# Nanobody design against a Neisseria AhpC/TSA family antioxidant

The target is an AhpC/TSA family antioxidant from Neisseria.

Target sequence: MMKKLMMLLAAVCAAQVPAADLQDWKSSKPQNFRALPGQVKVVNIWATWCAPCRKEMPAMSAWYQKQDKKKVSLVGVAIDKRESIGQFLQKTPVVYPVWHYSGNDSRAFMKTLGNQFGGVPYTVVYADKCDKRQNIAGEVNAAKLDEAVKAVRMQCKLG

Starting nanobody, numbered sequentially along the chain: QVQLQESGGGLVQPGGSLRLSCSASGSTSRIKSMGWYRQALGKQRELVANIHNSGRTKYIDSVKGRFTISRDNAKNMVYLQMNSLKPEDTAVYFCNANVKTSPTSDATIQYWGQGTQVTVSS

Predicted structure:
């Protein structure tokens, strides 16, 4: 039973996070990657103490404003204290949703997204019901995000 | 802040060898590990090899037995000795450092070099 469930999670929905403690950073309401409305989902893992993460955020925010929200969702998942996230976003707001990882094992969480070493920033781009994905270790910009979304759309036959 | 500079890339025939070097400068005392990634045209950047500050190493399966990662802590240098090179090893090779700056998390900040081209062709 566990082997079959783990295979299904890995093969069908690589961004499915078992027992994930994902919360909206502000309301603390539980969140689910499957509920994101875009066909292609961009999940960016970051932290307030991570200088290269902070450096890329304005470009990601501007990029997201230009996207068709039915085609693309972007979410920033912070590996950080909720209080730190709030303090940072008051000074440096973004236009995309920000979630808080509230669990106890951020390495295991990041491994489920393909992030073997737990390094930030890290971006995964994927679509539900498709086992193809784009994993980006390190900083992104608009061009890298466009390329990754295009690749997933082509590989997953989303048009 | 950690700055990384690669050298040693080039053109080599199949079966040949290259030694990549990476120097780290800046705030190097908190480096947890250093390594090499590669990115072939049209592909995602992938891990090649990593060396932890304890000396423990990791390699992807396709390079085991052919590539050796090593370091010189006194010089803040990491090396990748690449032997028995194959055309599929053609890629831009990036030096990487994982720096721990958070006392409460195992997550690291990754720093990257600019990359050095390795081309294996006849």
């Amino acid at each position: 039973m566990m082997k079959k469930l783990m295979m299904l999670l890995a093969a069908v929905c690589a961004a499915q996070v078992p027992a994930a403690d994902l919360q909206d950073w502000k309301s603390s309401k539980p969140q689910n990657f499957r509920a994101l409305p875009g066909q292609v989902k961009v999940v960016n893992i970051w932290a307030t103490w991570c200088a290269p993460c902070r450096k890329e955020m304005p470009a990601m925010s501007a990029w997201y404003q230009k996207q068709d929200k039915k085609k693309v969702s972007l979410v920033g998942v912070a590996i950080d204290k909720r209080e730190s996230i709030g303090q940072f976003l008051q000074k440096t707001p973004v236009v995309y949703p920000v979630w808080h990882y509230s669990g106890n094992d951020s390495r295991a969480f990041m491994k489920t997204l393909g992030n073997q070493f737990g390094g930030v920033p890290y971006t995964v781009v994927y679509a539900d019901k498709c086992d193809k994905r784009q994993n980006i270790a390190g900083e992104v910009n608009a061009a890298k995000l466009d390329e990754a979304v295009k690749a997933v759309r082509m590989q997953c036959k989303l048009g | 802040q950690v700055q990384l500079q690669e050298s040693g890339g080039g053109l080599v025939q199949p079966g040949g060898s290259l030694r990549l070097s990476c120097s780290a400068s800046g705030s190097t005392s908190r480096i947890k590990s250093m390594g090499w990634y590669r990115q072939a045209l049209g592909k995602q950047r992938e891990l090649v090899a990593n060396i932890h500050n304890s000396g423990r190493t990791k390699y992807i399966d396709s390079v085991k037995g052919r590539f050796t990662i090593s370091r010189d802590n006194a010089k803040n240098m990491v090396y990748l000795q690449m032997n028995s090179l194959k055309p599929e090893d053609t890629a831009v090779y990036f030096c990487n450092a994982n720096v721990k700056t958070s006392p409460t998390s195992d997550a690291t900040i990754q720093y990257w070099g600019q990359g050095t081209q390795v081309t294996v062709s006849s």

Every structure here is a prediction, and every binding outcome is inferred from those structures rather than measured.

## CDR3 along target W49 and V120

Round 1 makes two swaps in the binder's CDR3, S105H and I109V. S105 only grazes target W49, I79 and S106, while I109 packs against target W49, C50 and P52. The pair is computed to be favorable, and both swaps enter the working design. H105 now rests on W49, and V109 keeps the partners isoleucine had. Binder Y37 also picks up target F117, and the backbone of binder D106 hydrogen-bonds to target R107. A histidine ring plausibly covers tryptophan better than serine can, but this round cannot divide the credit.

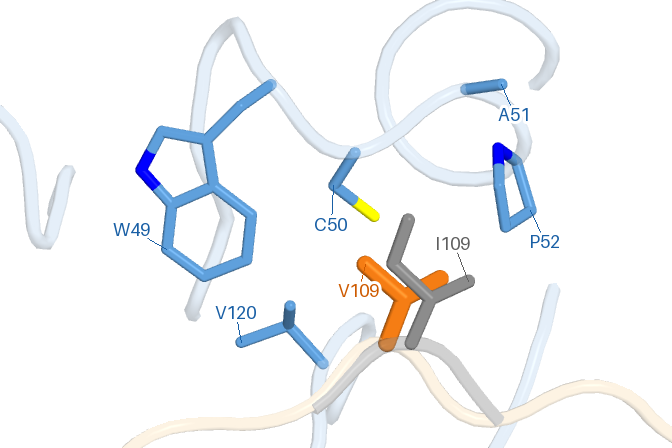
I109V beside target W49, C50, A51, P52 and V120, with the old side chain gray, the new one orange and target residues blue. The close-ups each come from a single predicted structure, whose polar contacts are dashed; a bond that most other predictions lack is treated as absent in the text.

Round 2 combines H105T with Q110D. Binder H105 lies on target W49, and binder Q110 packs against target G119 while pairing backbone to backbone with V120. The modelled interaction gets much weaker, so neither swap is kept. The variant has no reliable pose from which to read contacts. Losing the ring, adding a charge, or both could be responsible.

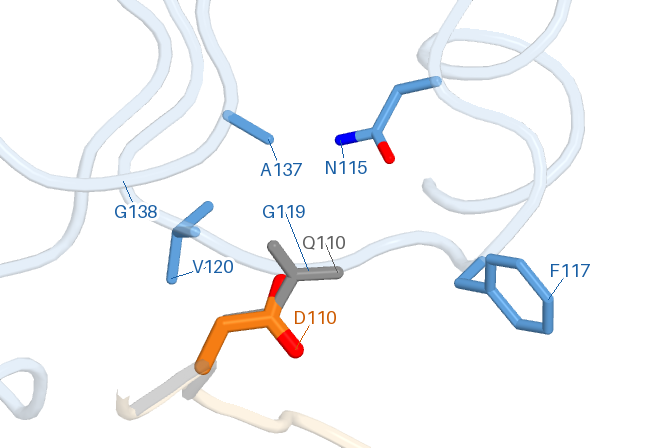
Q110D laid onto the earlier pose, with target N115, F117, G119, V120, A137 and G138.

In round 3 the swaps are H105Y and A107K, at two binder positions that both touch target W49. Together they are predicted to destabilize the complex severely and are dropped. Again the binder finds no convincing placement. Lysine may be too long and charged for this largely nonpolar spot, though the tyrosine could also be at fault.

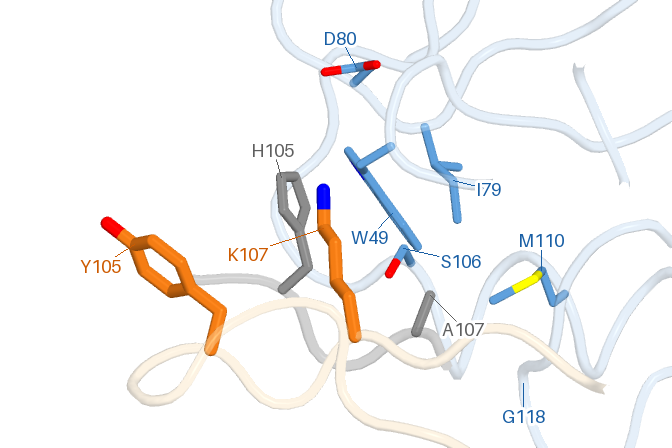
A107K and H105Y laid onto the earlier pose, with target W49, I79, D80, S106, M110 and G118.

Round 4 tests Q110D alone, replacing the glutamine that lies against target G119 and V120. It is computed to be strongly unfavorable and is discarded. With the pose again unresolved, aspartate is enough to account for round 2, which leaves H105T unjudged. A short carboxylate probably pays heavily for shedding water so close to the target backbone.

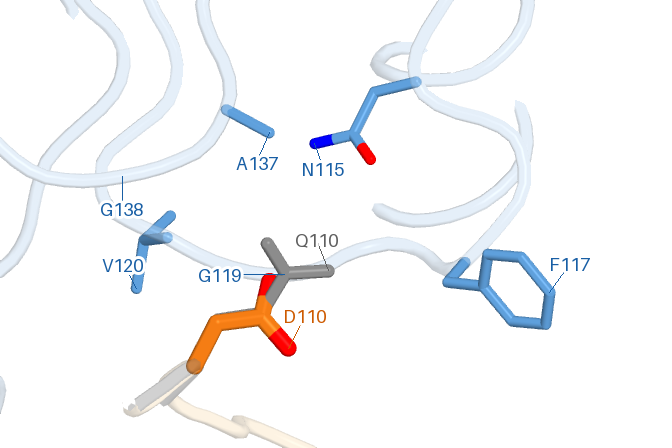
Q110D on its own, laid onto the earlier pose among target N115, F117, G119, V120, A137 and G138.

## CDR2 near target F117

Round 5 tries N50L. In the working design, binder N50 has no consistent target contact. The modelled interaction is essentially unchanged, and asparagine stays. Leucine finds no steady partner either, so its extra hydrophobic surface apparently goes unused.

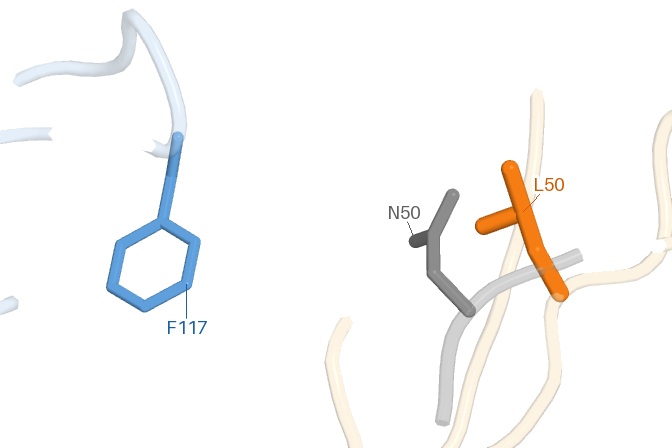
N50L with target F117.

## CDR3 between target W49 and R107

Round 6 is A107L, at a binder alanine that touches target W49. The swap is computed to be neutral and is not carried forward. Leucine reaches target I79, M110 and G118 as well as W49, so there is room for a larger nonpolar group. The contacts do not explain why that added packing brings no gain.

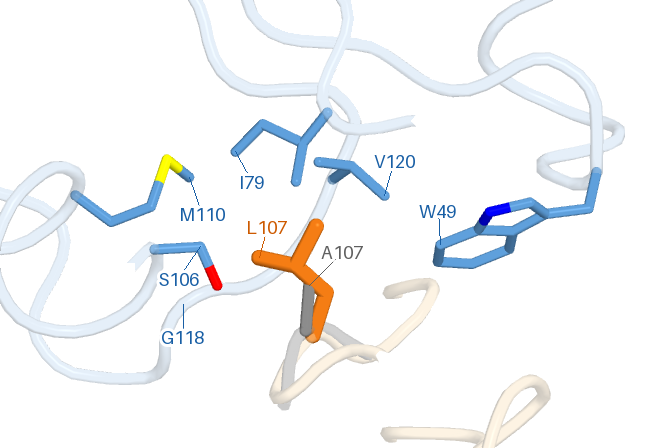
A107L among target W49, I79, S106, M110, G118 and V120.

Round 7 makes D106E. Binder D106 packs against target R107 and hydrogen-bonds to it through its own backbone, but also sits near the like charge of target D105. Predicted stability stays about level, so the working design keeps aspartate. Glutamate hydrogen-bonds to the backbone of target R107 and remains close to target D105. Lengthening the side chain presumably leaves the repulsion in place.

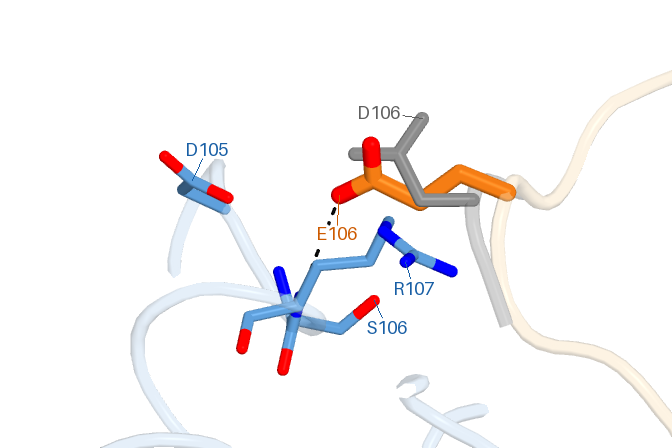
D106E next to target D105, S106 and R107.

Round 8 puts D106Q at the same site, where the aspartate lies against target R107 and near target D105. This swap is predicted to stabilize the complex, and Q106 joins the working design. Glutamine packs on target S106 and hydrogen-bonds to it through both side chain and backbone. Since the similarly sized glutamate gave nothing, the likely benefit is a neutral amide that can donate hydrogen bonds and escapes the repulsion.

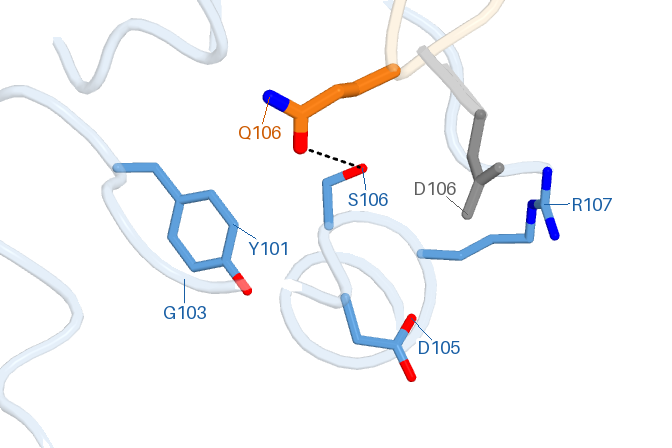
D106Q with target Y101, G103, D105, S106 and R107.

Round 9 follows with Q106S, replacing the binder glutamine that packs and hydrogen-bonds at target S106. The modelled interaction gets weaker, and glutamine is retained. The new serine only brushes target S106 and R107. Neutrality alone seems insufficient, since the side chain also needs to reach its partner.

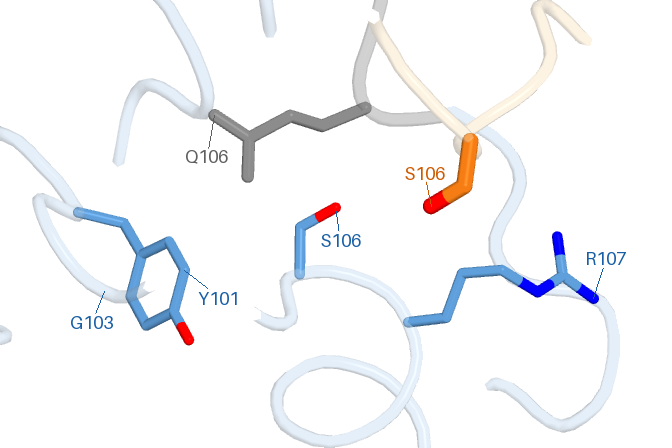
Q106S with target Y101, G103, S106 and R107.

Round 10 pairs H105F with Q106Y. The binder histidine sits on target W49 and the glutamine on target S106. The combination is computed to be unfavorable and is set aside. F105 spreads over target W49, I79, D80 and K81, and binder S102 and A107 gain contact with W49. However, Y106 leans on target R107 without the hydrogen bonds to S106, and binder Y37 leaves target F117. The lost hydrogen bonds may outweigh the added packing, though neither swap is isolated.

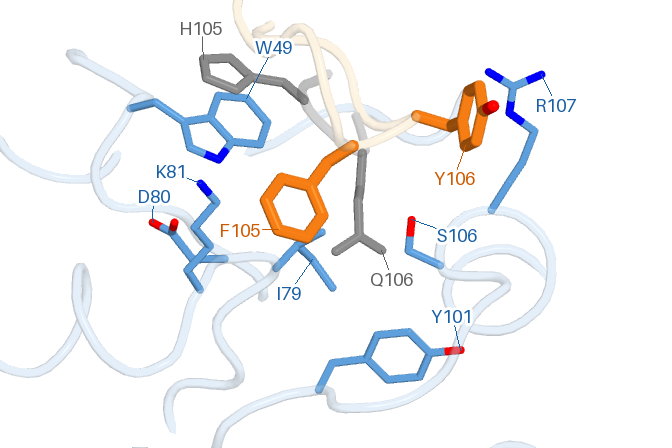
Q106Y and H105F with target W49, I79, D80, K81, Y101, S106 and R107.

Round 11 introduces A107R. By now the binder alanine makes only light contact with target W49, I79, M110, G118 and V120. A large destabilization of the complex is predicted, so alanine stays. No dependable pose emerges. Given that leucine was tolerated and the lysine variant also lost its pose, the likely problem is a long, positively charged side chain in nonpolar surroundings.

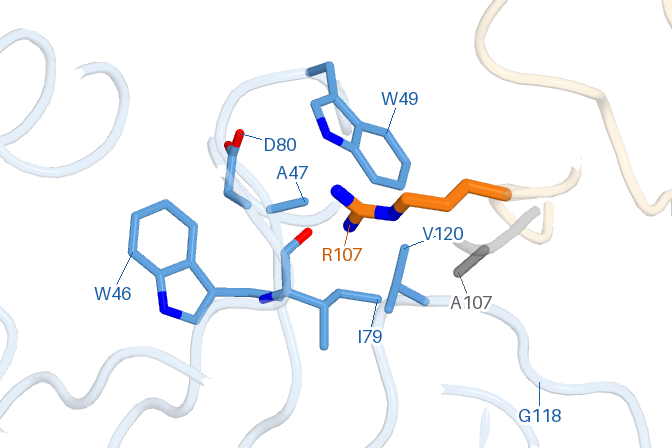
A107R laid onto the earlier pose, with target W46, A47, W49, I79, D80, G118 and V120.

## CDR3 from target P52 to S106

Round 12 brings Q110R and Y111M. Binder Q110 lies against target G119 and V120, and binder Y111 packs on target P52. The modelled interaction weakens sharply, and both swaps are rejected. The binder cannot be placed with any certainty. Position 110 may dislike charge of either sign, but losing an aromatic ring against proline could matter too.

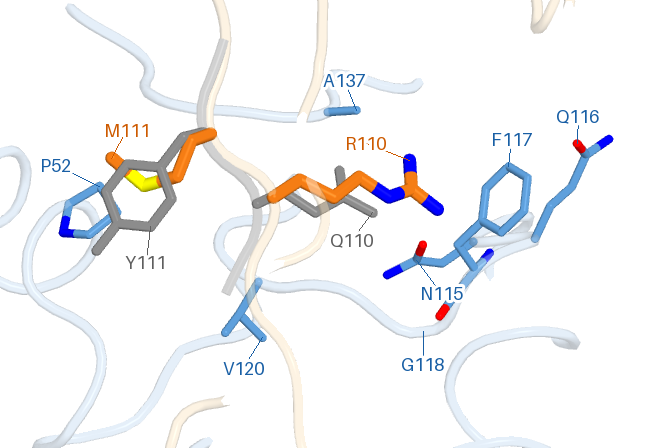
Q110R and Y111M laid onto the earlier pose, with target P52, N115, Q116, F117, G118, V120 and A137.

Round 13 is H105S, which returns the binder residue on target W49 to its starting identity. The reversion is computed to be highly unfavorable, and histidine remains. Serine still touches W49, as binder S102 now does. Binder Q106 loses its packing and its own backbone hydrogen bond at target S106, while gaining bonds to the backbone of target S106 and R107. Binder Y37 also loses target F117. Histidine may therefore help set the loop's position as well as cover W49. This suggests it contributed in round 1, while I109V remains untested alone.

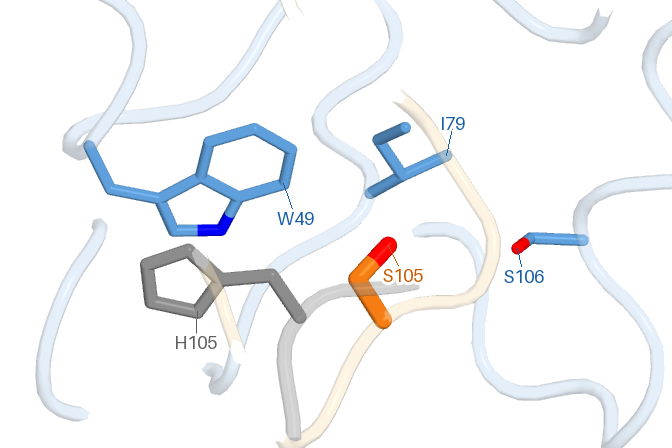
H105S with target W49, I79 and S106.

Round 14 combines T101D and Q106E. Binder T101 just skims target W49, and binder Q106 is hydrogen-bonded to target S106. The pair is predicted to destabilize the complex and is not adopted. D101 remains marginal, while E106 hydrogen-bonds to target S106 and R107 but lacks glutamine's packing. Farther away, binder Q44 stops packing on target Q134, and binder R45 moves away from the like charge of target K144. The result fits the earlier preference for an amide over an acid at 106, although D101 may share the cost.

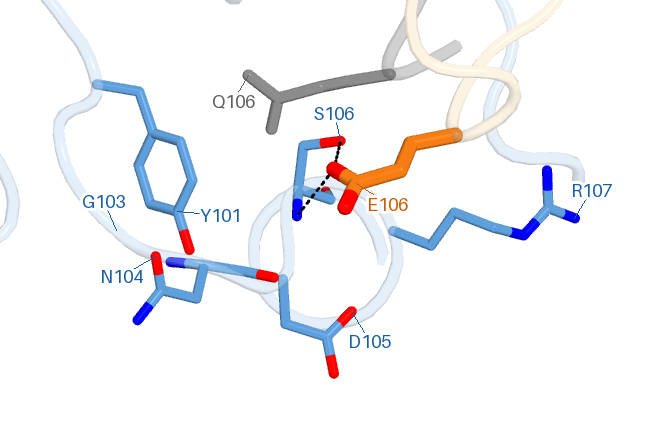
Q106E with target Y101, G103, N104, D105, S106 and R107.

## The target loop from F117 to V120

Round 15 tries N50K with T108E. In the current model binder N50 touches target F117, and binder T108 pairs its backbone with target V120. The computed effect is about nil, and the working design stands. Neither new residue holds a steady contact, the pose shifts, and binder Q44 lets go of target R133, Q134 and N135. The contacts do not explain why these losses cost so little.

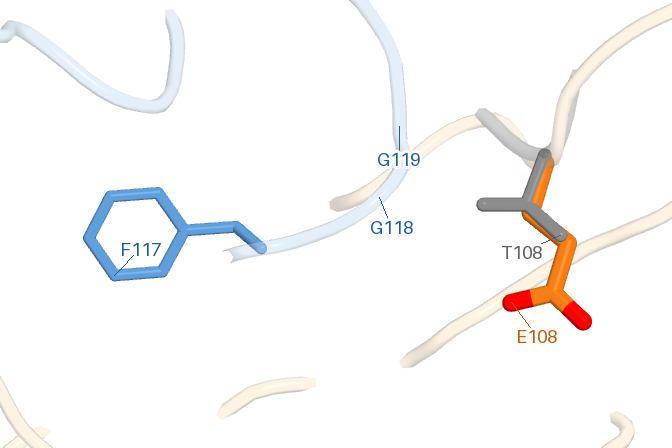
T108E beside target F117, G118 and G119.

Round 16 makes T108Y, at the binder threonine whose contact is a backbone hydrogen bond to target V120. The modelled interaction gets stronger, and Y108 is carried forward. Tyrosine packs on target F117 while its backbone pairs with both G118 and V120. Binder N98 and Q110 now meet F117 too, whereas binder Y37 and L47 release it. The gain probably comes from ring-to-ring packing that gathers CDR3 around the phenylalanine and supports the backbone pairing.

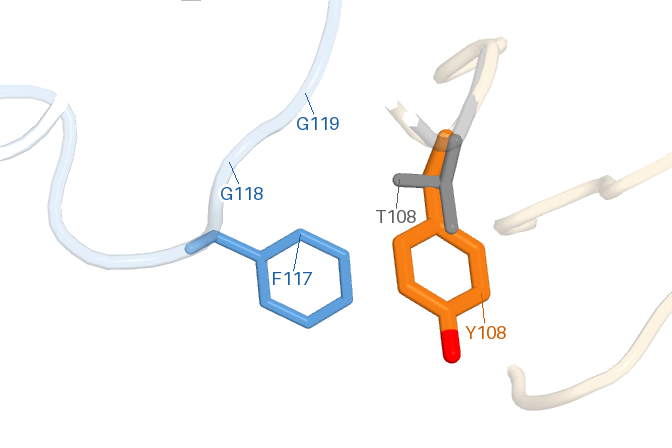
T108Y beside target F117, G118 and G119.

Round 17 is Q110N. Binder Q110 now packs on target F117 and G119 and keeps its backbone bond to V120. The swap is computed to be unfavorable, so glutamine stays. Asparagine preserves the G119 and V120 contacts but misses F117, which binder Y37 regains. Binder Q44 also loses target R133 through N135. Glutamine's extra methylene appears to supply useful reach. The loss is milder than with the similarly sized aspartate, which points to an added penalty for charge, though the two were tested in different backgrounds.

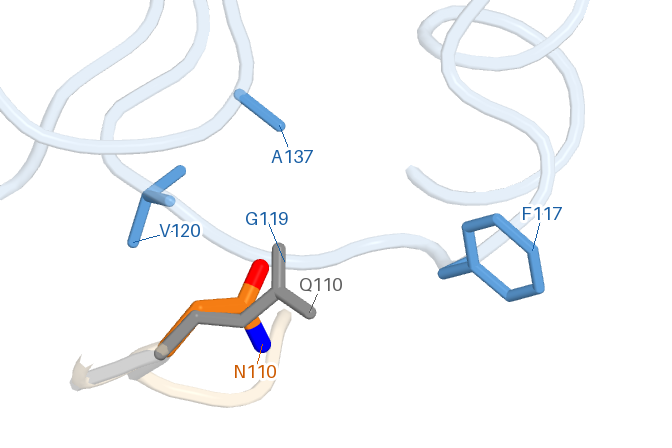
Q110N with target F117, G119, V120 and A137.

Round 18 tests Y108R, replacing the binder tyrosine that lies on target F117 and pairs with G118 and V120. It is predicted to destabilize the complex greatly and is not kept. The binder shifts, leaving arginine in only glancing contact with target F109 and T112, and binder Q44 detaches from target R133 through N135. Arginine apparently cannot stand in for the ring. Charge in general is an incomplete explanation, because the variant with glutamate here was roughly level with its threonine parent.

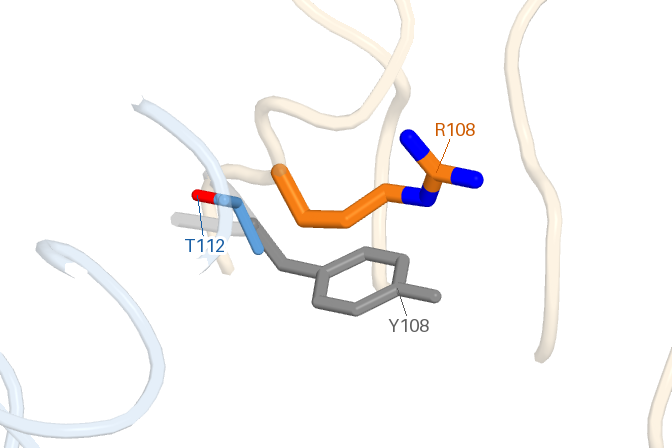
Y108R with the old binder laid onto the new pose, near target T112.

## What the target wants from a binder

The best design overall is the one from round 16, carrying S105H, D106Q, T108Y and I109V. Its modelled interaction is much stronger than that of the starting nanobody, and its interface is predicted with confidence.

Final sequence: QVQLQESGGGLVQPGGSLRLSCSASGSTSRIKSMGWYRQALGKQRELVANIHNSGRTKYIDSVKGRFTISRDNAKNMVYLQMNSLKPEDTAVYFCNANVKTSPTHQAYVQYWGQGTQVTVSS

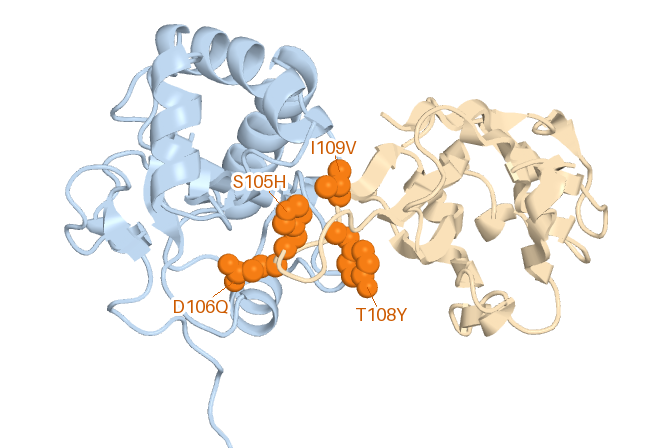
The whole final complex, with the target pale blue, the binder pale orange and the side chains that differ from the start as orange spheres.

The predictions favor a CDR3 that runs from binder position 105 to 111 along the target and pairs its backbone with target G118 and V120. They prefer a ring at each of two exposed target aromatics, with histidine at 105 on W49 and tyrosine at 108 on F117. They also favor long, neutral amides, with glutamine at 106 hydrogen-bonding to target S106 and glutamine at 110 reaching target F117 and G119.

Binder position 107, against target M110 and V120, suits a nonpolar residue, and leucine offers no computed advantage over alanine. Binder V109 covers target W49, C50 and P52, and binder Y111 also rests on P52, though neither position was varied alone. The framework adds Q44 on target R133 through N135, R45 on the A137 backbone, and W112 on A137 and G138. None of these framework residues was swapped, so their importance is inferred only from contacts.

The predictions argue against serine at binder 105, an acid or a short side chain at 106, arginine at 107 or 108, and aspartate or asparagine at 110. Lysine at 107 and arginine at 110 are suspect too, but appear only in paired swaps. Extra contacts alone do not guarantee a predicted gain here, and the favored side chains are those that fit their target partner while preserving the loop's hydrogen bonds.